Q: The target is PraB, the protein activator of alkane oxidation from Sphingomonas: MNKFAKTAMLAVVAMGMTAVPAYANNLSSPGAGTTVNASGSISVNIFGLGARTCAVTMTGTVTSATPGVITFTSGTATGTGCTSSGTGSVAYPIVVRATSQTVVTVDTLSIATPLGTCTKNNVAFNWNNSTSTATSGSQSVGICTMSSATLSVSPAVVIAP

The starting minibinder is: DEIVLTKSKVKEFLEMLEDLKKENGLKVKKEIRKKNGYDYLFVHVNTPDGVQVFLAIRIKEDN

Co-folded model of the target and the binder:
């Protein structure tokens, strides 16, 4: 039974309605375009030489609320050996994505040090909706270890279900 | 892999190392020595917790 390949123009059923996929991990607040500030601390240890704790502030905007994305474009780091423009500073932009109600993910984290740049993609932080605070325990960032981090965001950022 | 730093980066590193020494109570020995035709900074760090860190840094000229 060899079938003749014929392009049959079957009746086109115009089902006119397709569900638009809902975005996951949206920000219920604040809206896109809102200026946000993060502040807190990060502790970094290069080659096990001992942690340096830097006080960090960052300024950015909500670049998308659906899905949730915040882009930080500037900031400062203070503390011994912590500077915004040199040793111990992070590279901007820093793009943060809501990846669940309890996790945010940084696309690329790069920290400049005298011994080289500590870089890691897709760096996860624990997120607390109630306090709008990102935290991390110990994890590697290239040749560095980020031994801890705590950063709170203002105005409050809430990741929707 | 070999760490290679310019003289200016070595200075920044040594400043950072001095601060870490004060903040964490490190015992630091350092030596600049020529090896295989290159200048090296050798660093040996002992932490109060008994951890040892050895670094060999080849020093190159700033451009």
């Amino acid at each position: 039974m060899n079938k003749f390949a014929k392009t049959a123009m079957l009746a086109v059923v115009a089902m006119g309605m397709t569900a638009v996929p809902a975005y996951a991990n949206n920000l219920s607040s604040p809206g896109a375009g809102t200026t946000v500030n993060a502040s807190g601390s990060i502790s970094v240890n290069i080659f096990g030489l001992g942690a340096r704790t830097c006080a960090v502030t960052m300024t950015g905007t909500v670049t998308s609320a659906t899905p949730g994305v915040i882009t930080f474009t500037s900031g400062t780091a203070t503390g011994t050996g912590c500077t915004s423009s040199g040793t111990g500073s992070v590279a901007y932009p820093i793009v943060v994505r809501a990846t669940s109600q309890t996790v945010v993910t940084v696309d690329t984290l790069s920290i400049a040090t005298p011994l080289g740049t500590c870089t890691k993609n897709n760096v996860a932080f624990n997120w607390n909706n109630s306090t709008s605070t990102a935290t991390s325990g110990s994890q590697s960032v290239g040749i560095c270890t980020m031994s801890s981090a705590t950063l709170s965001v203002s105005p409050a950022v809430v990741i929707a279900p | 892999d070999e760490i290679v730093l310019t003289k200016s980066k070595v200075k920044e590193f040594l400043e950072m190392l001095e601060d870490l020494k004060k903040e964490n109570g490190l015992k630091v020995k350092k030596e600049i020595r020529k090896k295989n035709g290159y200048d090296y900074l050798f660093v040996h760090v002992n932490t109060p917790d008994g951890v040892q860190v050895f670094l060999a840094i080849r020093i190159k000229e700033d451009n």

A: All structures and binding effects here are computed predictions, not experimental measurements.

Q: Does L5Y/E12R/L55Q/I57S in the binder compromise recognition of the target?

A: Yes, predicted recognition is compromised. The substitutions fall in the first strand (L5Y), the helix (E12R) and the fourth strand (L55Q/I57S). Neither the start nor this mutant has a reliable placement on the target, so contacts cannot explain the result. The start remains the working design.

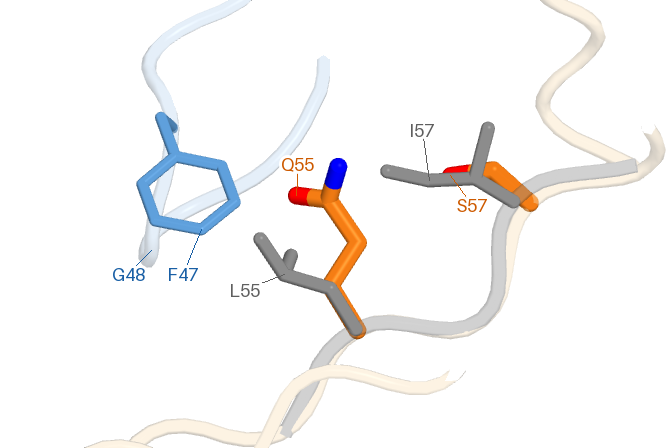
L55Q/I57S near target F47 and G48, with the old binder overlaid on the new pose, old side chains gray, new ones orange and target residues blue. Throughout, dashed lines are the polar contacts of just the one model drawn; a bond that most other predictions lack is treated as absent in the text.

Q: Summarize the binding consequence of K9F.

A: Reduced binding is predicted. A charged helix lysine becomes aromatic, but the binding arrangement stays uncertain, leaving no contact to account for the decline. K9 stays.

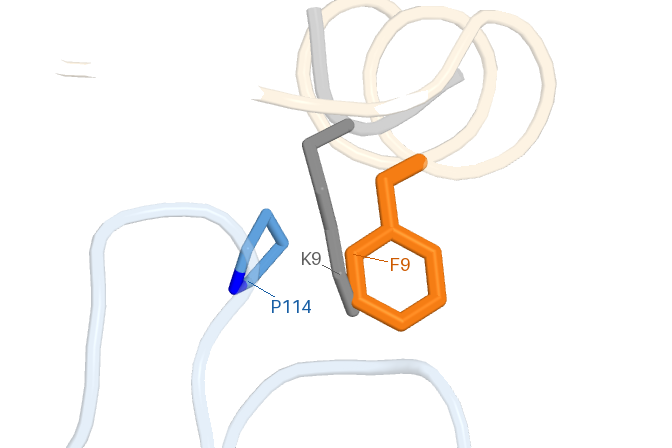
K9F, shown with target P114.

Q: Does I3F tend to improve or spoil binding?

A: It tends to improve predicted binding. The binder now takes a defined position, with F3 in its first strand resting against target F47 and L115. The larger aromatic side chain plausibly anchors it on these hydrophobic loop residues. This mutant becomes the working design.

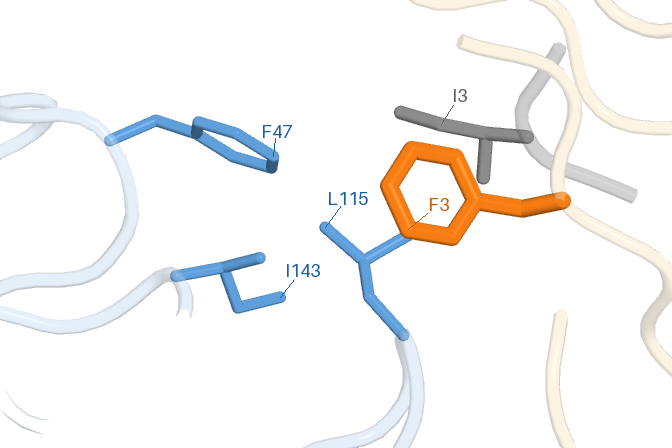
I3F, shown with target F47, L115 and I143.

Q: Is L5M/L20F/E23P/L55H worth pursuing for binding?

A: No, it is predicted to bind far worse. In the working design, strand residues L5 and L55 touch target L115 and F47 respectively. On the helix, L20 lies against target L49, G50 and R52, and E23 forms a salt bridge with R52. The mutant loses its defined placement and is dropped. Proline may disturb the helix, but no single substitution can be blamed.

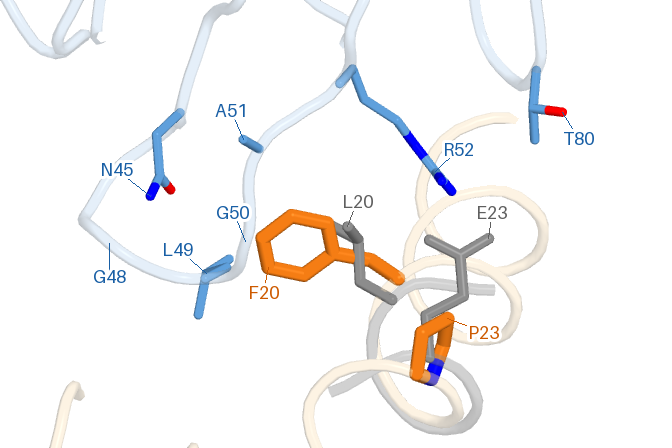
L20F/E23P overlaid on the earlier pose, with target residues including L49, G50 and R52.

Q: How does D19L compare with the working design in affinity?

A: It falls short in predicted affinity. Binder D19, on the helix, forms a salt bridge with target R52. Leucine cannot pair with that charge, which may be why this version of the binder no longer settles reliably on the target. The mutant is set aside.

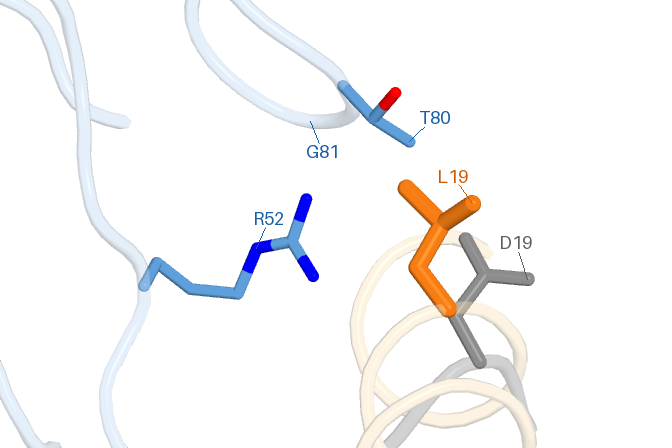
D19L, shown with target R52, T80 and G81.

Q: What is your best estimate: does L5Y strengthen, weaken or preserve binding?

A: It weakens it greatly, by this estimate. Binder L5 makes a hydrophobic contact with target L115, whereas tyrosine leaves the placement uncertain. Its bulkier ring may fit poorly on this strand, so L5 stays.

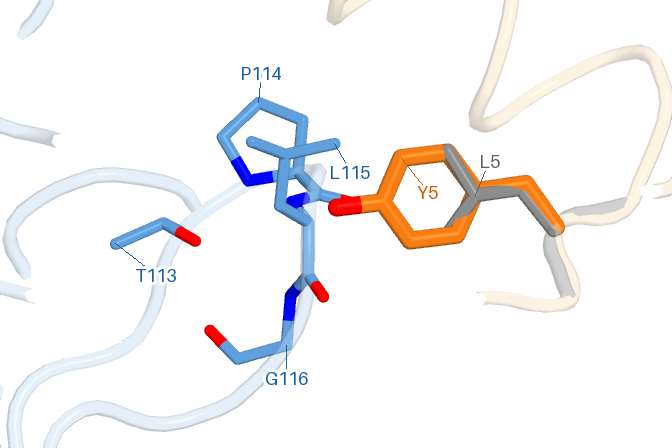
L5Y overlaid on the earlier pose, with target T113, P114, L115 and G116.

Q: Does L17A/L20V/E23Q/L55D compromise recognition?

A: Yes, predicted recognition is severely compromised. Two helix leucines shrink: L17, which grazes target L49, and L20, which covers target L49, G50 and R52. E23Q removes a charge paired with R52, and L55D puts a charge where leucine met target F47. Any of these could contribute, and no dependable arrangement remains. None is kept.

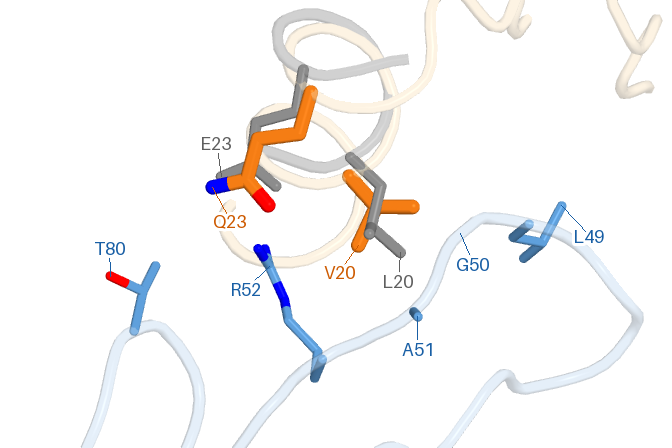
L20V/E23Q overlaid on the earlier pose, with target residues including L49, G50 and R52.

Q: Summarize the binding consequence of E23K.

A: Greatly reduced binding is expected. The binder glutamate paired with target R52 becomes positive, probably turning attraction into repulsion, and the binder's position becomes unclear. E23 stays.

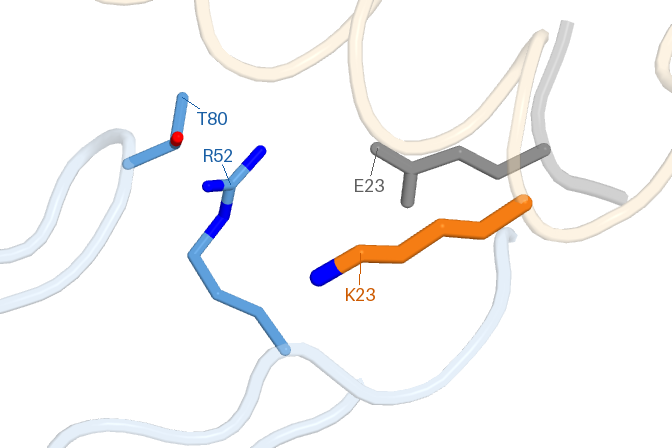
E23K, shown with target R52 and T80.

Q: Does L5F tend to improve or spoil binding?

A: It tends to spoil it badly in the prediction. Leucine's contact with target L115 again gives way to an uncertain placement. Phenylalanine lacks tyrosine's hydroxyl yet also fares poorly, suggesting that ring size or shape is the problem. Binder L5 is retained.

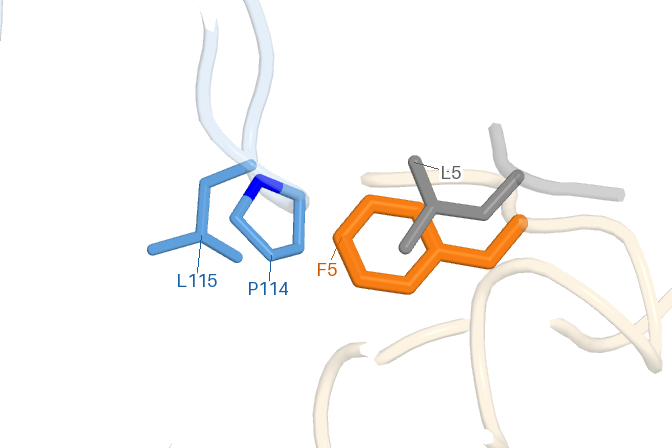
L5F, shown with target P114 and L115.

Q: Is V45L worth pursuing for binding?

A: No, modeled binding is far worse. Binder V45, in the third strand, sits against target L49, while the mutant has no trustworthy fit. Leucine is also hydrophobic, but it is longer and lacks the beta branching that suits strands, so shape probably matters here. V45 stays.

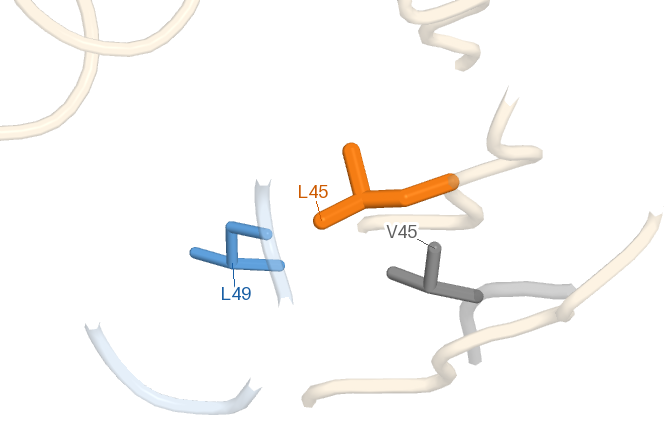
V45L, shown with target L49.

Q: How does T47H compare with the working design in affinity?

A: It far outperforms it in predicted affinity. Binder T47, in the third strand, only brushes target G48. Histidine hydrogen bonds to the G48 backbone and lies against target L49. Glycine leaves its backbone accessible, so a ring offering both a polar group and a packing surface plausibly suits this loop.

Elsewhere, binder F13 trades target P114 for L49, binder E23 adds packing against R52, and binder V53 meets G48. Binder E12 loses its hydrogen bond to target T87. T47H joins I3F in the working design.

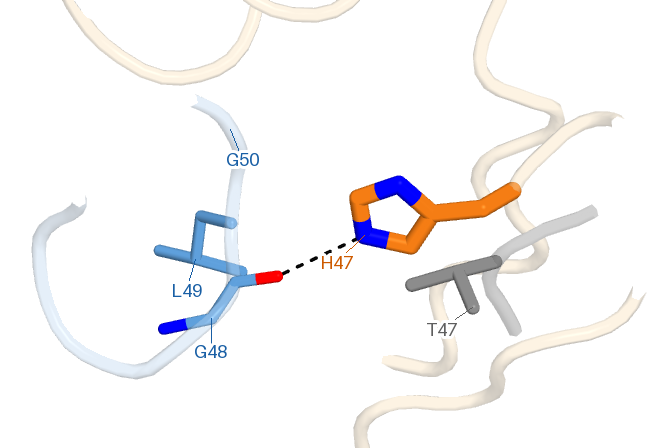
T47H, shown with target G48, L49 and G50.

Q: By your best estimate, does K9P strengthen, weaken or preserve binding?

A: It roughly preserves it, by this estimate. Lysine and proline both merely skim target P114. Binder L5 loses its packing against target L115, as does binder E23 against R52, without an evident cost. Proline often disrupts helices, but may be tolerated this early in one. With no clear gain, K9 stays.

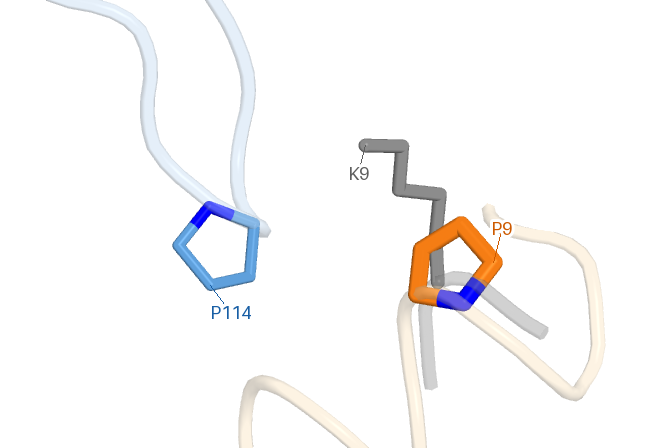
K9P, shown with target P114.

Q: Does M16Y/D19L/L26I/K60E compromise recognition?

A: No, predicted recognition improves. On the binder's helix, M16 touches target G86 and P114, whereas Y16 spans the hydrophobic I46 and P114. D19L exchanges the salt bridge to target R52 for packing against T80 and G81. Binder loop residue 26 grazes target L49 either way, and residue 60 in the fourth strand has no lasting target contact.

Binder F13 regains target P114, binder L17 settles against L49, and binder N24 hydrogen bonds to the A51 backbone. Binder E12, L20 and V53 lose contact with target P114, G50 and L49 respectively. D19L alone is unfavorable in the earlier design, so its effect may depend on context, or the others may outweigh it. All four enter the working design, with no individual credit.

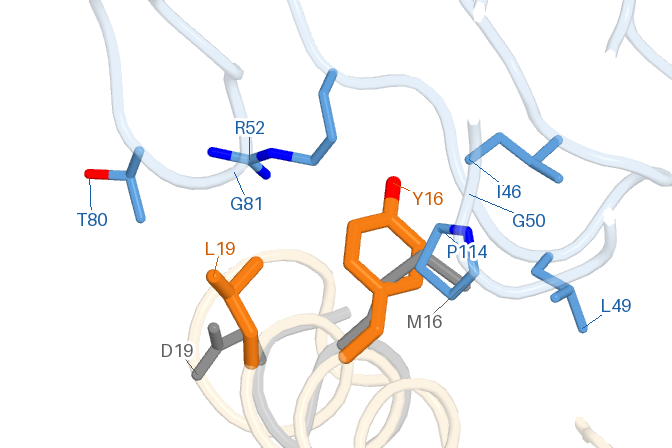
M16Y/D19L, shown with target residues including I46, R52, T80, G81 and P114.

Q: Summarize the binding consequence of N24W.

A: Sharply reduced binding is predicted. Binder N24, on the helix, hydrogen bonds to target R52 and the A51 backbone, while tryptophan only leans on R52. Binder L19 loses target G81, and binder L20 and E23 lose their packing against R52, although binder V53 regains L49. Bulk seems a poor replacement for the small amide's hydrogen bonds. N24 stays.

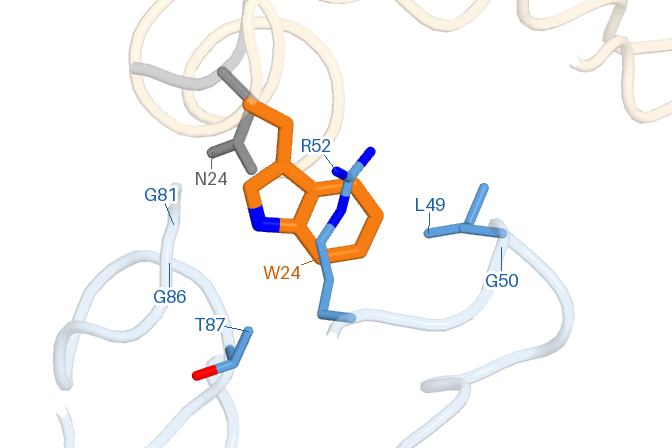
N24W with the old binder overlaid on the new pose, near target residues including L49, G50 and R52.

Q: Does L17F tend to improve or spoil binding?

A: It tends to spoil computed binding severely. Both side chains touch target L49, but neighboring contacts change. Binder L20 gains target G50, while binder L19 loses G81, binder E23 loses T80, and binder N24 loses its hydrogen bond to R52. The larger ring may nudge the helix out of its favored position. L17 stays.

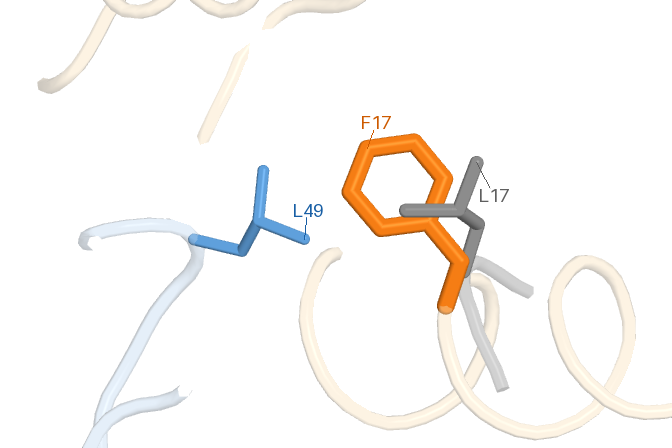
L17F, shown with target L49.

Q: Is F3L worth pursuing for binding?

A: No, it is expected to bind worse. In the working design, F3 reaches target F47, L115 and I143. Leucine keeps only F47, and binder V53 loses its own contact with that residue. As with the original isoleucine, an aliphatic side chain seems unable to cover this patch as the ring does. F3 stays.

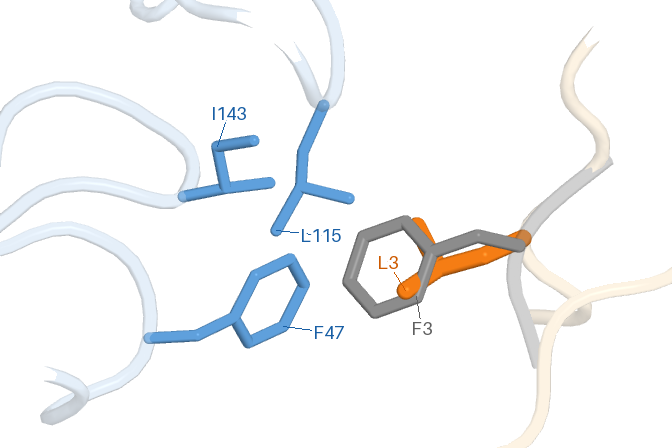
F3L, shown with target F47, L115 and I143.

Q: How does L19E/L20F/V53I/I57R compare with the working design in affinity?

A: It falls far short in predicted affinity. Charges replace binder L19, which rests on target T80 and G81, and binder I57, which lightly touches target L115. Larger side chains replace binder L20, against target L49 and R52, and fourth-strand V53, against target F47 and G48. The mutant cannot be placed reliably and is dropped. Crowding or buried charge could be responsible, but the effects cannot be separated.

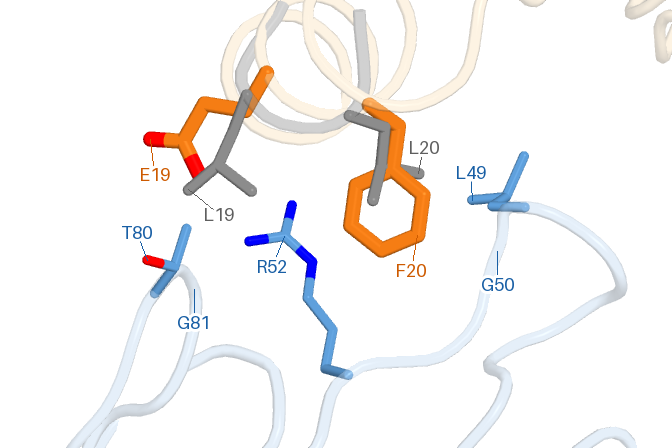
L19E/L20F, shown with target L49, G50, R52, T80 and G81.

Q: Which design is best overall?

A: The working design carrying I3F/M16Y/D19L/L26I/T47H/K60E, which is predicted to bind far better than the start and has a confidently modeled interface.

Its sequence is: DEFVLTKSKVKEFLEYLELLKKENGIKVKKEIRKKNGYDYLFVHVNHPDGVQVFLAIRIEEDN

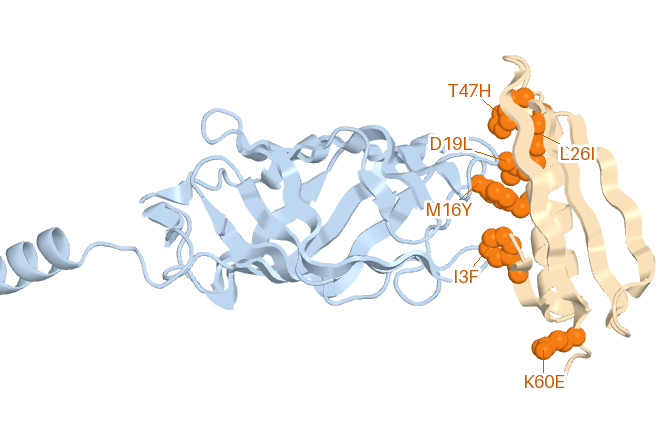
The final complex, with the target pale blue, the binder pale orange and side chains that differ from the start as orange spheres.

Q: What does this target want from a binder?

A: The predictions favor closely fitted hydrophobic contacts with its loops, supported by hydrogen bonds to their backbone. On the binder's strands, that means aromatic F3 against target F47, L115 and I143, and H47 bonding to the target G48 backbone. Aliphatic L5 meets target L115, while binder V45, V53 and L55 cover the target stretch from F47 to L49.

On the binder's helix, they favor aliphatic L17 against target L49, acidic E23 beside target R52, and the small amide of N24 bonding to target A51 and R52. Binder F13, Y16, L19 and L20 extend the packing, though their individual benefits are not established.

The predictions argue against aromatic rings at binder positions 5, 17 and 24, leucine at 3 or 45, and a positive charge at 23. Added bulk appears useful only where there is room for it and the surrounding hydrogen bonds to the target's A51 and R52 region can survive.